Nanobody mutations at the surface of an Rrf2 family regulator

A tyrosine at the end of a short helix marked this site on the target, an Rrf2 family transcriptional regulator from the Patescibacteria group. The binder was a nanobody, and both chains are numbered sequentially, without an antibody numbering scheme. All structures and outcomes were computed, and none was measured.

Target sequence: MKEILKISSKTHHAVMMVSFLAGYKAKSATPTTLISKYLKLSQRYLEQVAKQLKKAGIIESYRGSAGGYRLKKKNVSMLDIIEAIEGPIKILHCVGGACNIRHKCPSKDIWPKMQKEITKSLSKIKIV

Starting nanobody: QVQLQESGGGLVQAGGSLRLSCAASRSIGGKELRNWYRQPPGMQRELVATIFDDGDTVYADSVKGRFTISRDRARNTVYLQMNSLKPEDTGVYYCNAFSFGLFGVPGKNYWGQGTQVTVSS

Predicted structure:
Amino acid sequence: MKEILKISSKTHHAVMMVSFLAGYKAKSATPTTLISKYLKLSQRYLEQVAKQLKKAGIIESYRGSAGGYRLKKKNVSMLDIIEAIEGPIKILHCVGGACNIRHKCPSKDIWPKMQKEITKSLSKIKIV
Amino acid sequence: QVQLQESGGGLVQAGGSLRLSCAASRSIGGKELRNWYRQPPGMQRELVATIFDDGDTVYADSVKGRFTISRDRARNTVYLQMNSLKPEDTGVYYCNAFSFGLFGVPGKNYWGQGTQVTVSS
Repeated sequence: MKEILKISSKTHHAVMMVSFLAGYKAKSATPTTLISKYLKLSQRYLEQVAKQLKKAGIIESYRGSAGGYRLKKKNVSMLDIIEAIEGPIKILHCVGGACNIRHKCPSKDIWPKMQKEITKSLSKIKIV
Repeated sequence: QVQLQESGGGLVQAGGSLRLSCAASRSIGGKELRNWYRQPPGMQRELVATIFDDGDTVYADSVKGRFTISRDRARNTVYLQMNSLKPEDTGVYYCNAFSFGLFGVPGKNYWGQGTQVTVSS
């Protein structure tokens, strides 16, 4: 239950950052100071959020006076952001792993299907 | 649709002053941001100053203490007072107006055509 879907404050802030970048549409990069001031987040915290989004290929950073961040990935879903911050979604430990009563498990087909549908639904929610 | 018109650019000697204006044809509504960007020769646009809807401001480090952004809401106009100008302040200055959209409504983002500022040494 607790592991099915947990939206952290960091994931929420990541959605806000990506949404701002998409809406503002700077000609080059969006300045870090503008993002931090608009979202009311410190620059240090914003950089922590951005590091995970960069690692996932969602955004890229630029240095210098014209620097800041811009979107790298053309289409960004809620799933993309959740996985960038929280890691892959797992409903049950046995989804994708071995079940000790595999030939007799009465629910063996339900949980993988449910996880697939949840993942599919989150991928349809476009942030960008 | 909103149109932005910059004015007040020109040639000035180092140490001089200029005041840029950016008139919007109408309010863009919502909680707007008004920005000044500049594009130095051969470089990318960089943020110079921002004024938020609540009156807060942001300045690039290179212009703090020399430039002041202000707004006249009645005329839908923002200003950039540029004092103690340096040759490195040379570039095309663009104004920008932005308001973030609500509940799936796209934001509003408008750019002016730019005004040239040239600071001679």

That tyrosine, the target's Tyr24, began hydrogen bonded to the binder's Asn35, Tyr37 and Asn96. A second target helix presented Leu34, Lys37 and Tyr38 to the binder's CDR1 and CDR2 loops.

The first round introduced F100M in CDR3, where the phenylalanine lay against the target's Ser19, Phe20 and Tyr38. Predicted binding improved. Met100 kept Phe20 and Tyr38, reached Leu39 and made a backbone hydrogen bond to Tyr38, while the binder's Asp54 gained a salt bridge to the target's Lys40. A flexible hydrophobic chain probably fitted better than a rigid ring. The mutation was carried forward.

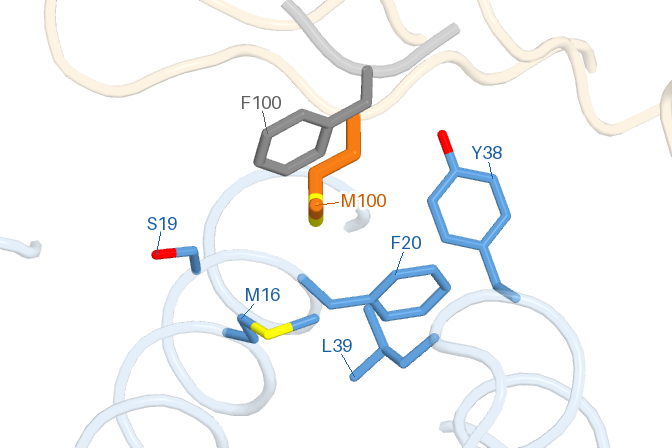
F100M near the target's Phe20, Tyr38 and Leu39, with the old side chain gray, the new one orange and target residues blue. Only one of the repeated predictions is pictured each time, with dashes for its possible hydrogen bonds; the discussion ignores those that don't recur across predictions.

Round two tried F103H, at a CDR3 position with no steady target contact. Calculations indicated that it was neutral toward complex formation. The histidine also stayed clear of the target, which may explain the indifference, and it was not kept.

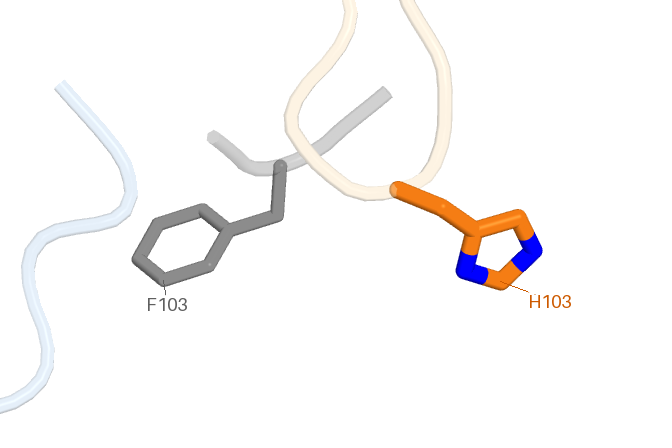
F103H, with the old binder laid onto the new pose and no target residue close enough to draw.

In round three, N96P replaced a CDR3 asparagine that hydrogen bonded to the target's Tyr24. The modelled grip loosened. Proline made no lasting contact, and the binder's Phe98 lost the target's Phe20 and Gly23. Besides removing a hydrogen bond, proline may have distorted the base of the loop.

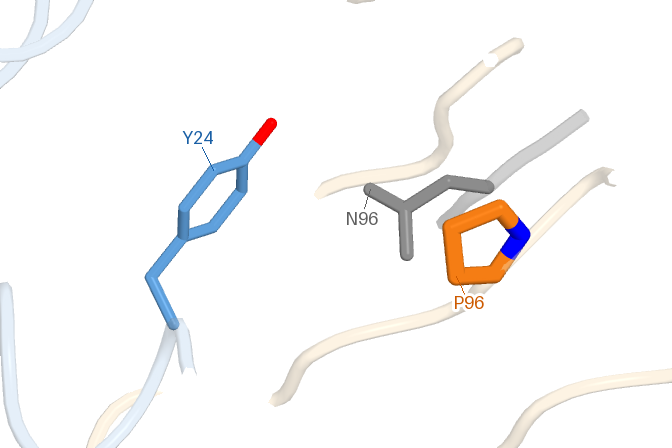
N96P beside the target's Tyr24.

Round four paired L33R/T50V. Leu33 in CDR1 had touched the target's Leu34 and Tyr38, and Thr50 in CDR2 had touched Leu34. Predicted affinity fell sharply, and the variant could not be placed reliably on the target. Burying a charge against hydrophobic residues was a plausible cause, though the valine could not be cleared.

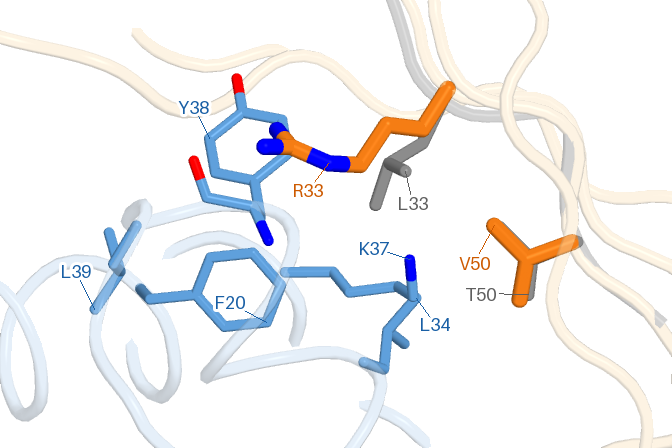
L33R/T50V laid onto the earlier design's pose, near the target's Phe20, Leu34 and Tyr38.

Round five made F98W/M100Q in CDR3. Phe98 had spanned the target's Phe20, Gly23, Tyr24 and Tyr38, and Met100 had met Phe20, Tyr38 and Leu39. The pair was about neutral for computed affinity and was not adopted. Trp98 covered the same residues and added a hydrogen bond to the Gly23 backbone, whereas Gln100 only grazed the surface. A gain and a loss may have cancelled.

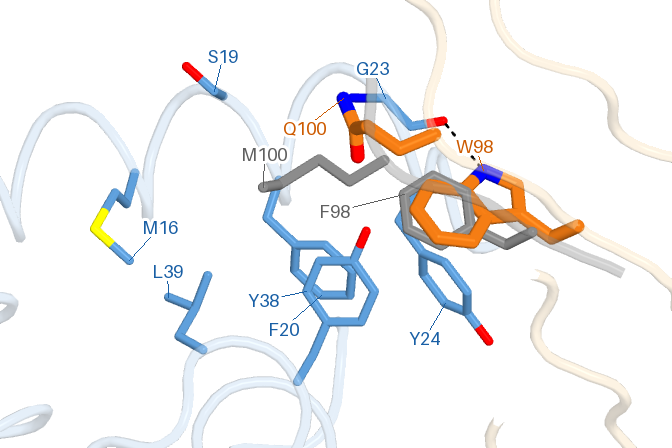
F98W/M100Q near the target's Phe20, Gly23, Tyr24 and Tyr38.

Round six combined M100W/F103Q, changing the same methionine and the contact-free Phe103. This variant underperformed the best design so far in predicted binding. Trp100 touched the target's Ser19, Phe20, Gly23 and Tyr38, but lost Leu39 and the backbone bond to Tyr38. Since Gln103 touched nothing steadily, the bulky ring was the likelier cause.

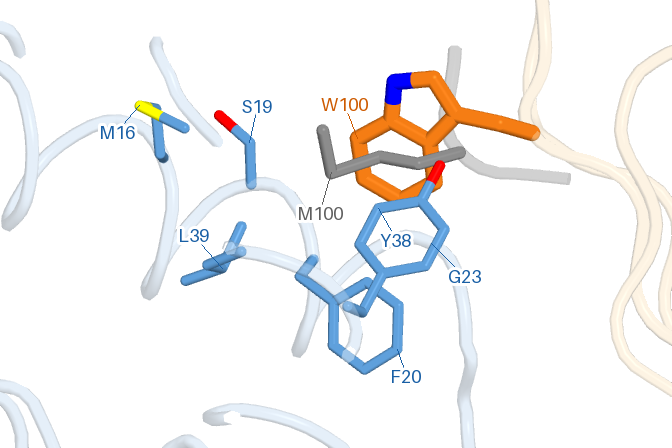
M100W near the target's Ser19, Phe20, Gly23, Tyr38 and Leu39.

Round seven introduced K31F/S99I. Lys31 in CDR1 had rested on the target's Tyr38, with hydrogen bonds involving the backbone of each, and Ser99 in CDR3 had only brushed it. Predicted binding declined. Neither new residue held a contact, and the binder's Met100 lost its bond to Tyr38. The larger hydrophobic groups may have shifted both loops away.

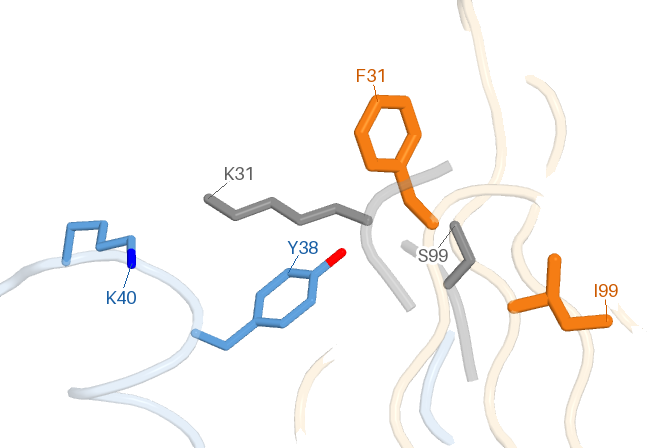
K31F/S99I near the target's Tyr38 and Lys40.

In round eight, D54N/N109G changed a CDR2 aspartate that formed the salt bridge to the target's Lys40 and a CDR3 asparagine bonded to the Tyr24 backbone. Calculations indicated that the pair strongly disfavored complex formation, and no dependable binding arrangement emerged. Losing both polar links may have been too much, but their shares could not be separated.

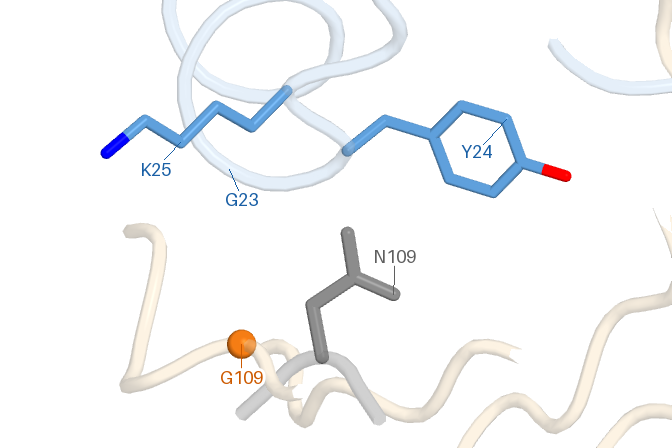
N109G near the target's Gly23, Tyr24 and Lys25.

Round nine applied L33S/F98P to two binder residues that together covered the target's Phe20, Gly23, Tyr24, Leu34 and Tyr38. The modelled grip loosened greatly, and the binder's placement became uncertain. Both replacements were smaller, so the pair probably stripped much of the hydrophobic surface from the center of the interface.

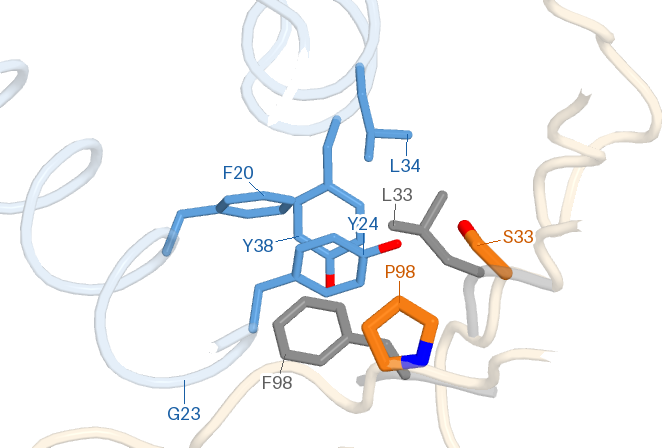
L33S/F98P laid onto the earlier design's pose, near the target's Phe20, Tyr24, Leu34 and Tyr38.

Round ten made K31N/F52L. Lys31 had bonded to the target's Tyr38, and Phe52 in CDR2 had lain across Leu34, Lys37 and Tyr38. Predicted affinity rose, and both mutations were carried forward. Asn31 preserved the Tyr38 bonds, while Leu52 gave up Leu34. The binder's Thr57 gained a backbone bond to the target's Lys37, and its Asn109 bonded to the Gly23 backbone. Removing a positive charge near the target's lysines may have helped, although neither mutation was tested alone.

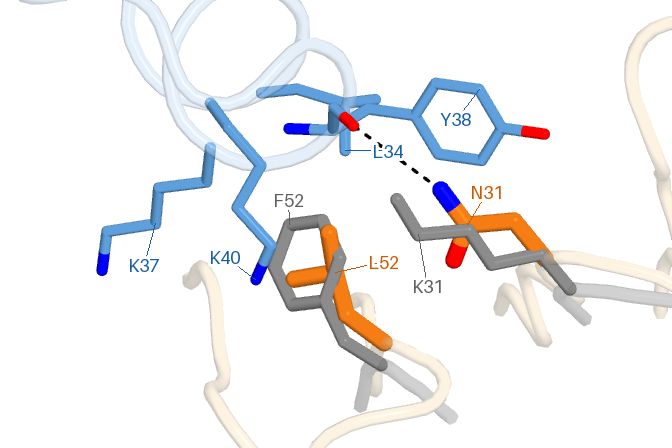
K31N/F52L near the target's Leu34, Lys37, Tyr38 and Lys40.

Round eleven tried L52F/M100E. Leu52 had touched the target's Lys37 and Tyr38, and Met100 had touched Ser19, Phe20, Tyr38 and Leu39. The substitutions greatly reduced computed affinity. Phe52 kept the leucine's partners, but Glu100 retained only Tyr38, to which it hydrogen bonded. Phenylalanine had served at position 52 before, so the likelier problem was a carboxylate in a hydrophobic patch.

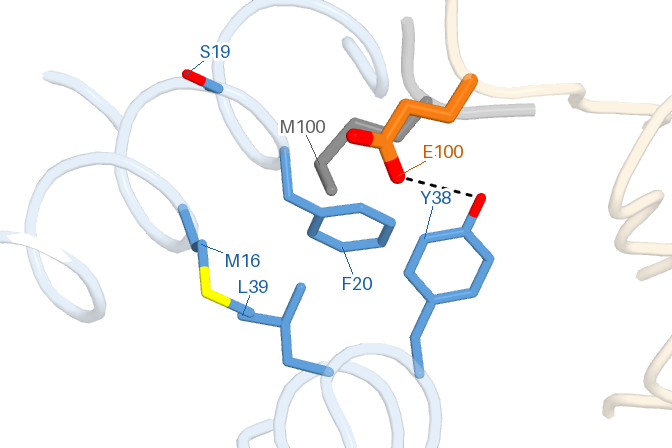
M100E near the target's Phe20, Tyr38 and Leu39.

Round twelve tested L33Y alone, where the leucine now sat among the target's Phe20, Leu34 and Tyr38. The variant fell far short of the best design so far in predicted binding. Tyr33 lost Phe20, and the binder's Asn31 lost its hold on Tyr38. The ring was probably too large for the space and displaced CDR1.

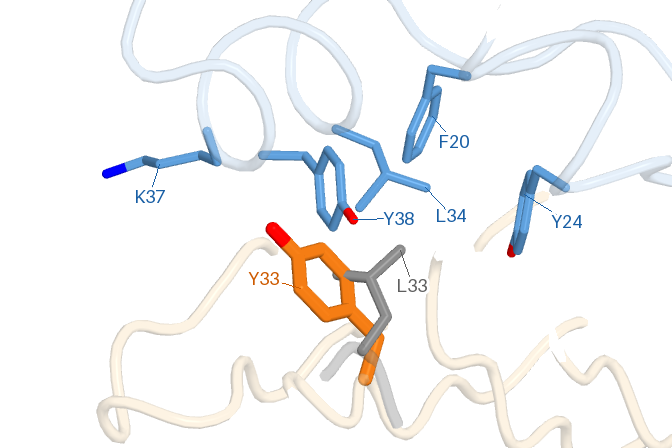
L33Y near the target's Phe20, Leu34 and Tyr38.

Round thirteen introduced L52F/N96Y. Leu52 lay against the target's Lys37 and Tyr38, while Asn96 by now made only slight contact with Tyr24. Predicted binding improved, and both mutations were kept. Tyr96 rested against Tyr24 and hydrogen bonded to its backbone, and Phe52 regained Leu34, although the binder's Asn31 lost its backbone bonds with Tyr38. Fuller aromatic coverage of both helices may explain the gain, which could not be assigned to either mutation.

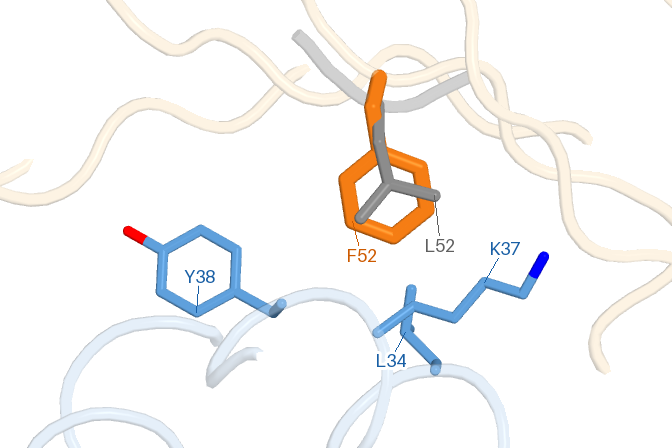
L52F near the target's Leu34, Lys37 and Tyr38.

Round fourteen combined T57L/G107A. Thr57 in CDR2 had bonded to the target's Lys37 through its backbone, and Gly107 in CDR3 had no steady partner. Calculations indicated little effect on complex formation, and the pair was not kept. Leu57 preserved the bond, as suits a backbone interaction, and Ala107 added a contact with the target's Gly23 without evident benefit.

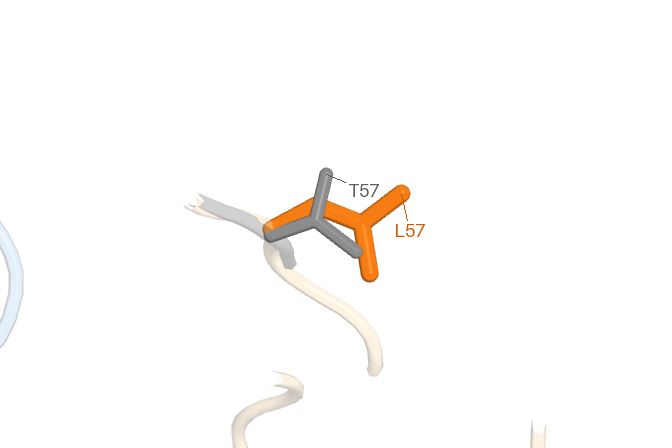
T57L, with no target residue close enough to draw.

Round fifteen made T50F/F98W. Thr50 had touched the target's Leu34, and Phe98 had covered Phe20, Gly23, Tyr24 and Tyr38. The modelled grip loosened sharply. Both new rings kept those partners, and Trp98 again bonded to the Gly23 backbone, but the binder's Leu33 lost Phe20 and Tyr24. Trp98 had appeared in a neutral pair earlier, so crowding by Phe50 was the stronger suspect, though the surrounding sequence had since changed.

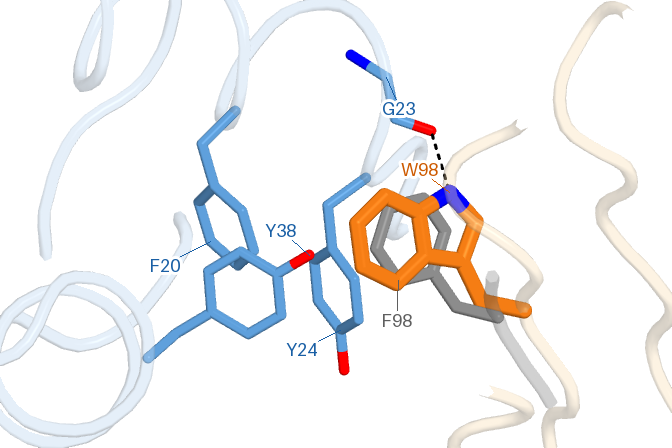
F98W near the target's Phe20, Gly23, Tyr24 and Tyr38.

The best design overall came from round thirteen. It carried K31N/N96Y/F100M, with Phe52 restored, and had a confidently modelled interface and far better predicted binding than the start.

Final nanobody: QVQLQESGGGLVQAGGSLRLSCAASRSIGGNELRNWYRQPPGMQRELVATIFDDGDTVYADSVKGRFTISRDRARNTVYLQMNSLKPEDTGVYYCYAFSMGLFGVPGKNYWGQGTQVTVSS

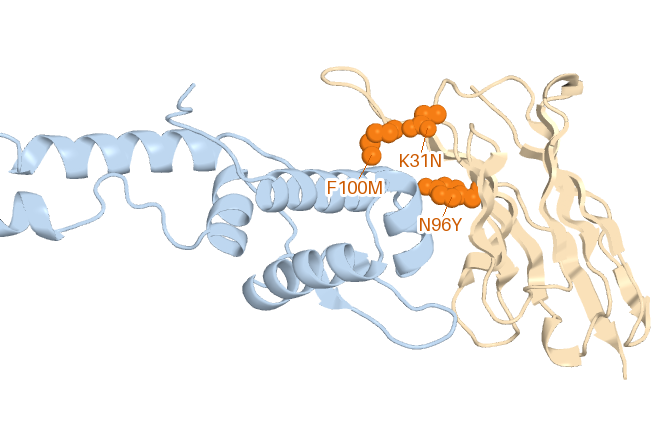
The whole final complex, with the target pale blue, the binder pale orange and side chains that differ from the start as orange spheres.

Taken together, the predictions favored hydrophobic coverage of the target's Phe20, Tyr24, Leu34 and Tyr38, using leucine at binder position 33, aromatic rings at 52, 96 and 98, and flexible methionine at 100. The favored design also surrounded Tyr24 with hydrogen bonds from the binder's Asn35, Tyr37, Tyr96 and Asn109, met the target's Tyr38 with a small polar residue at 31, and paired its Lys37 with the binder's Asp56. Position 103 and the side chain at 57 appeared to matter little. The predictions argued against tyrosine at 33 and proline at 96. Less certainly, because these came in pairs, they disfavored charge at 33 or 100, shrinking 33 and 98 together, bulky rings at 31, 50 or 100, replacing Asp54 and Asn109 together, and likewise replacing Leu33 and Thr50 with arginine and valine.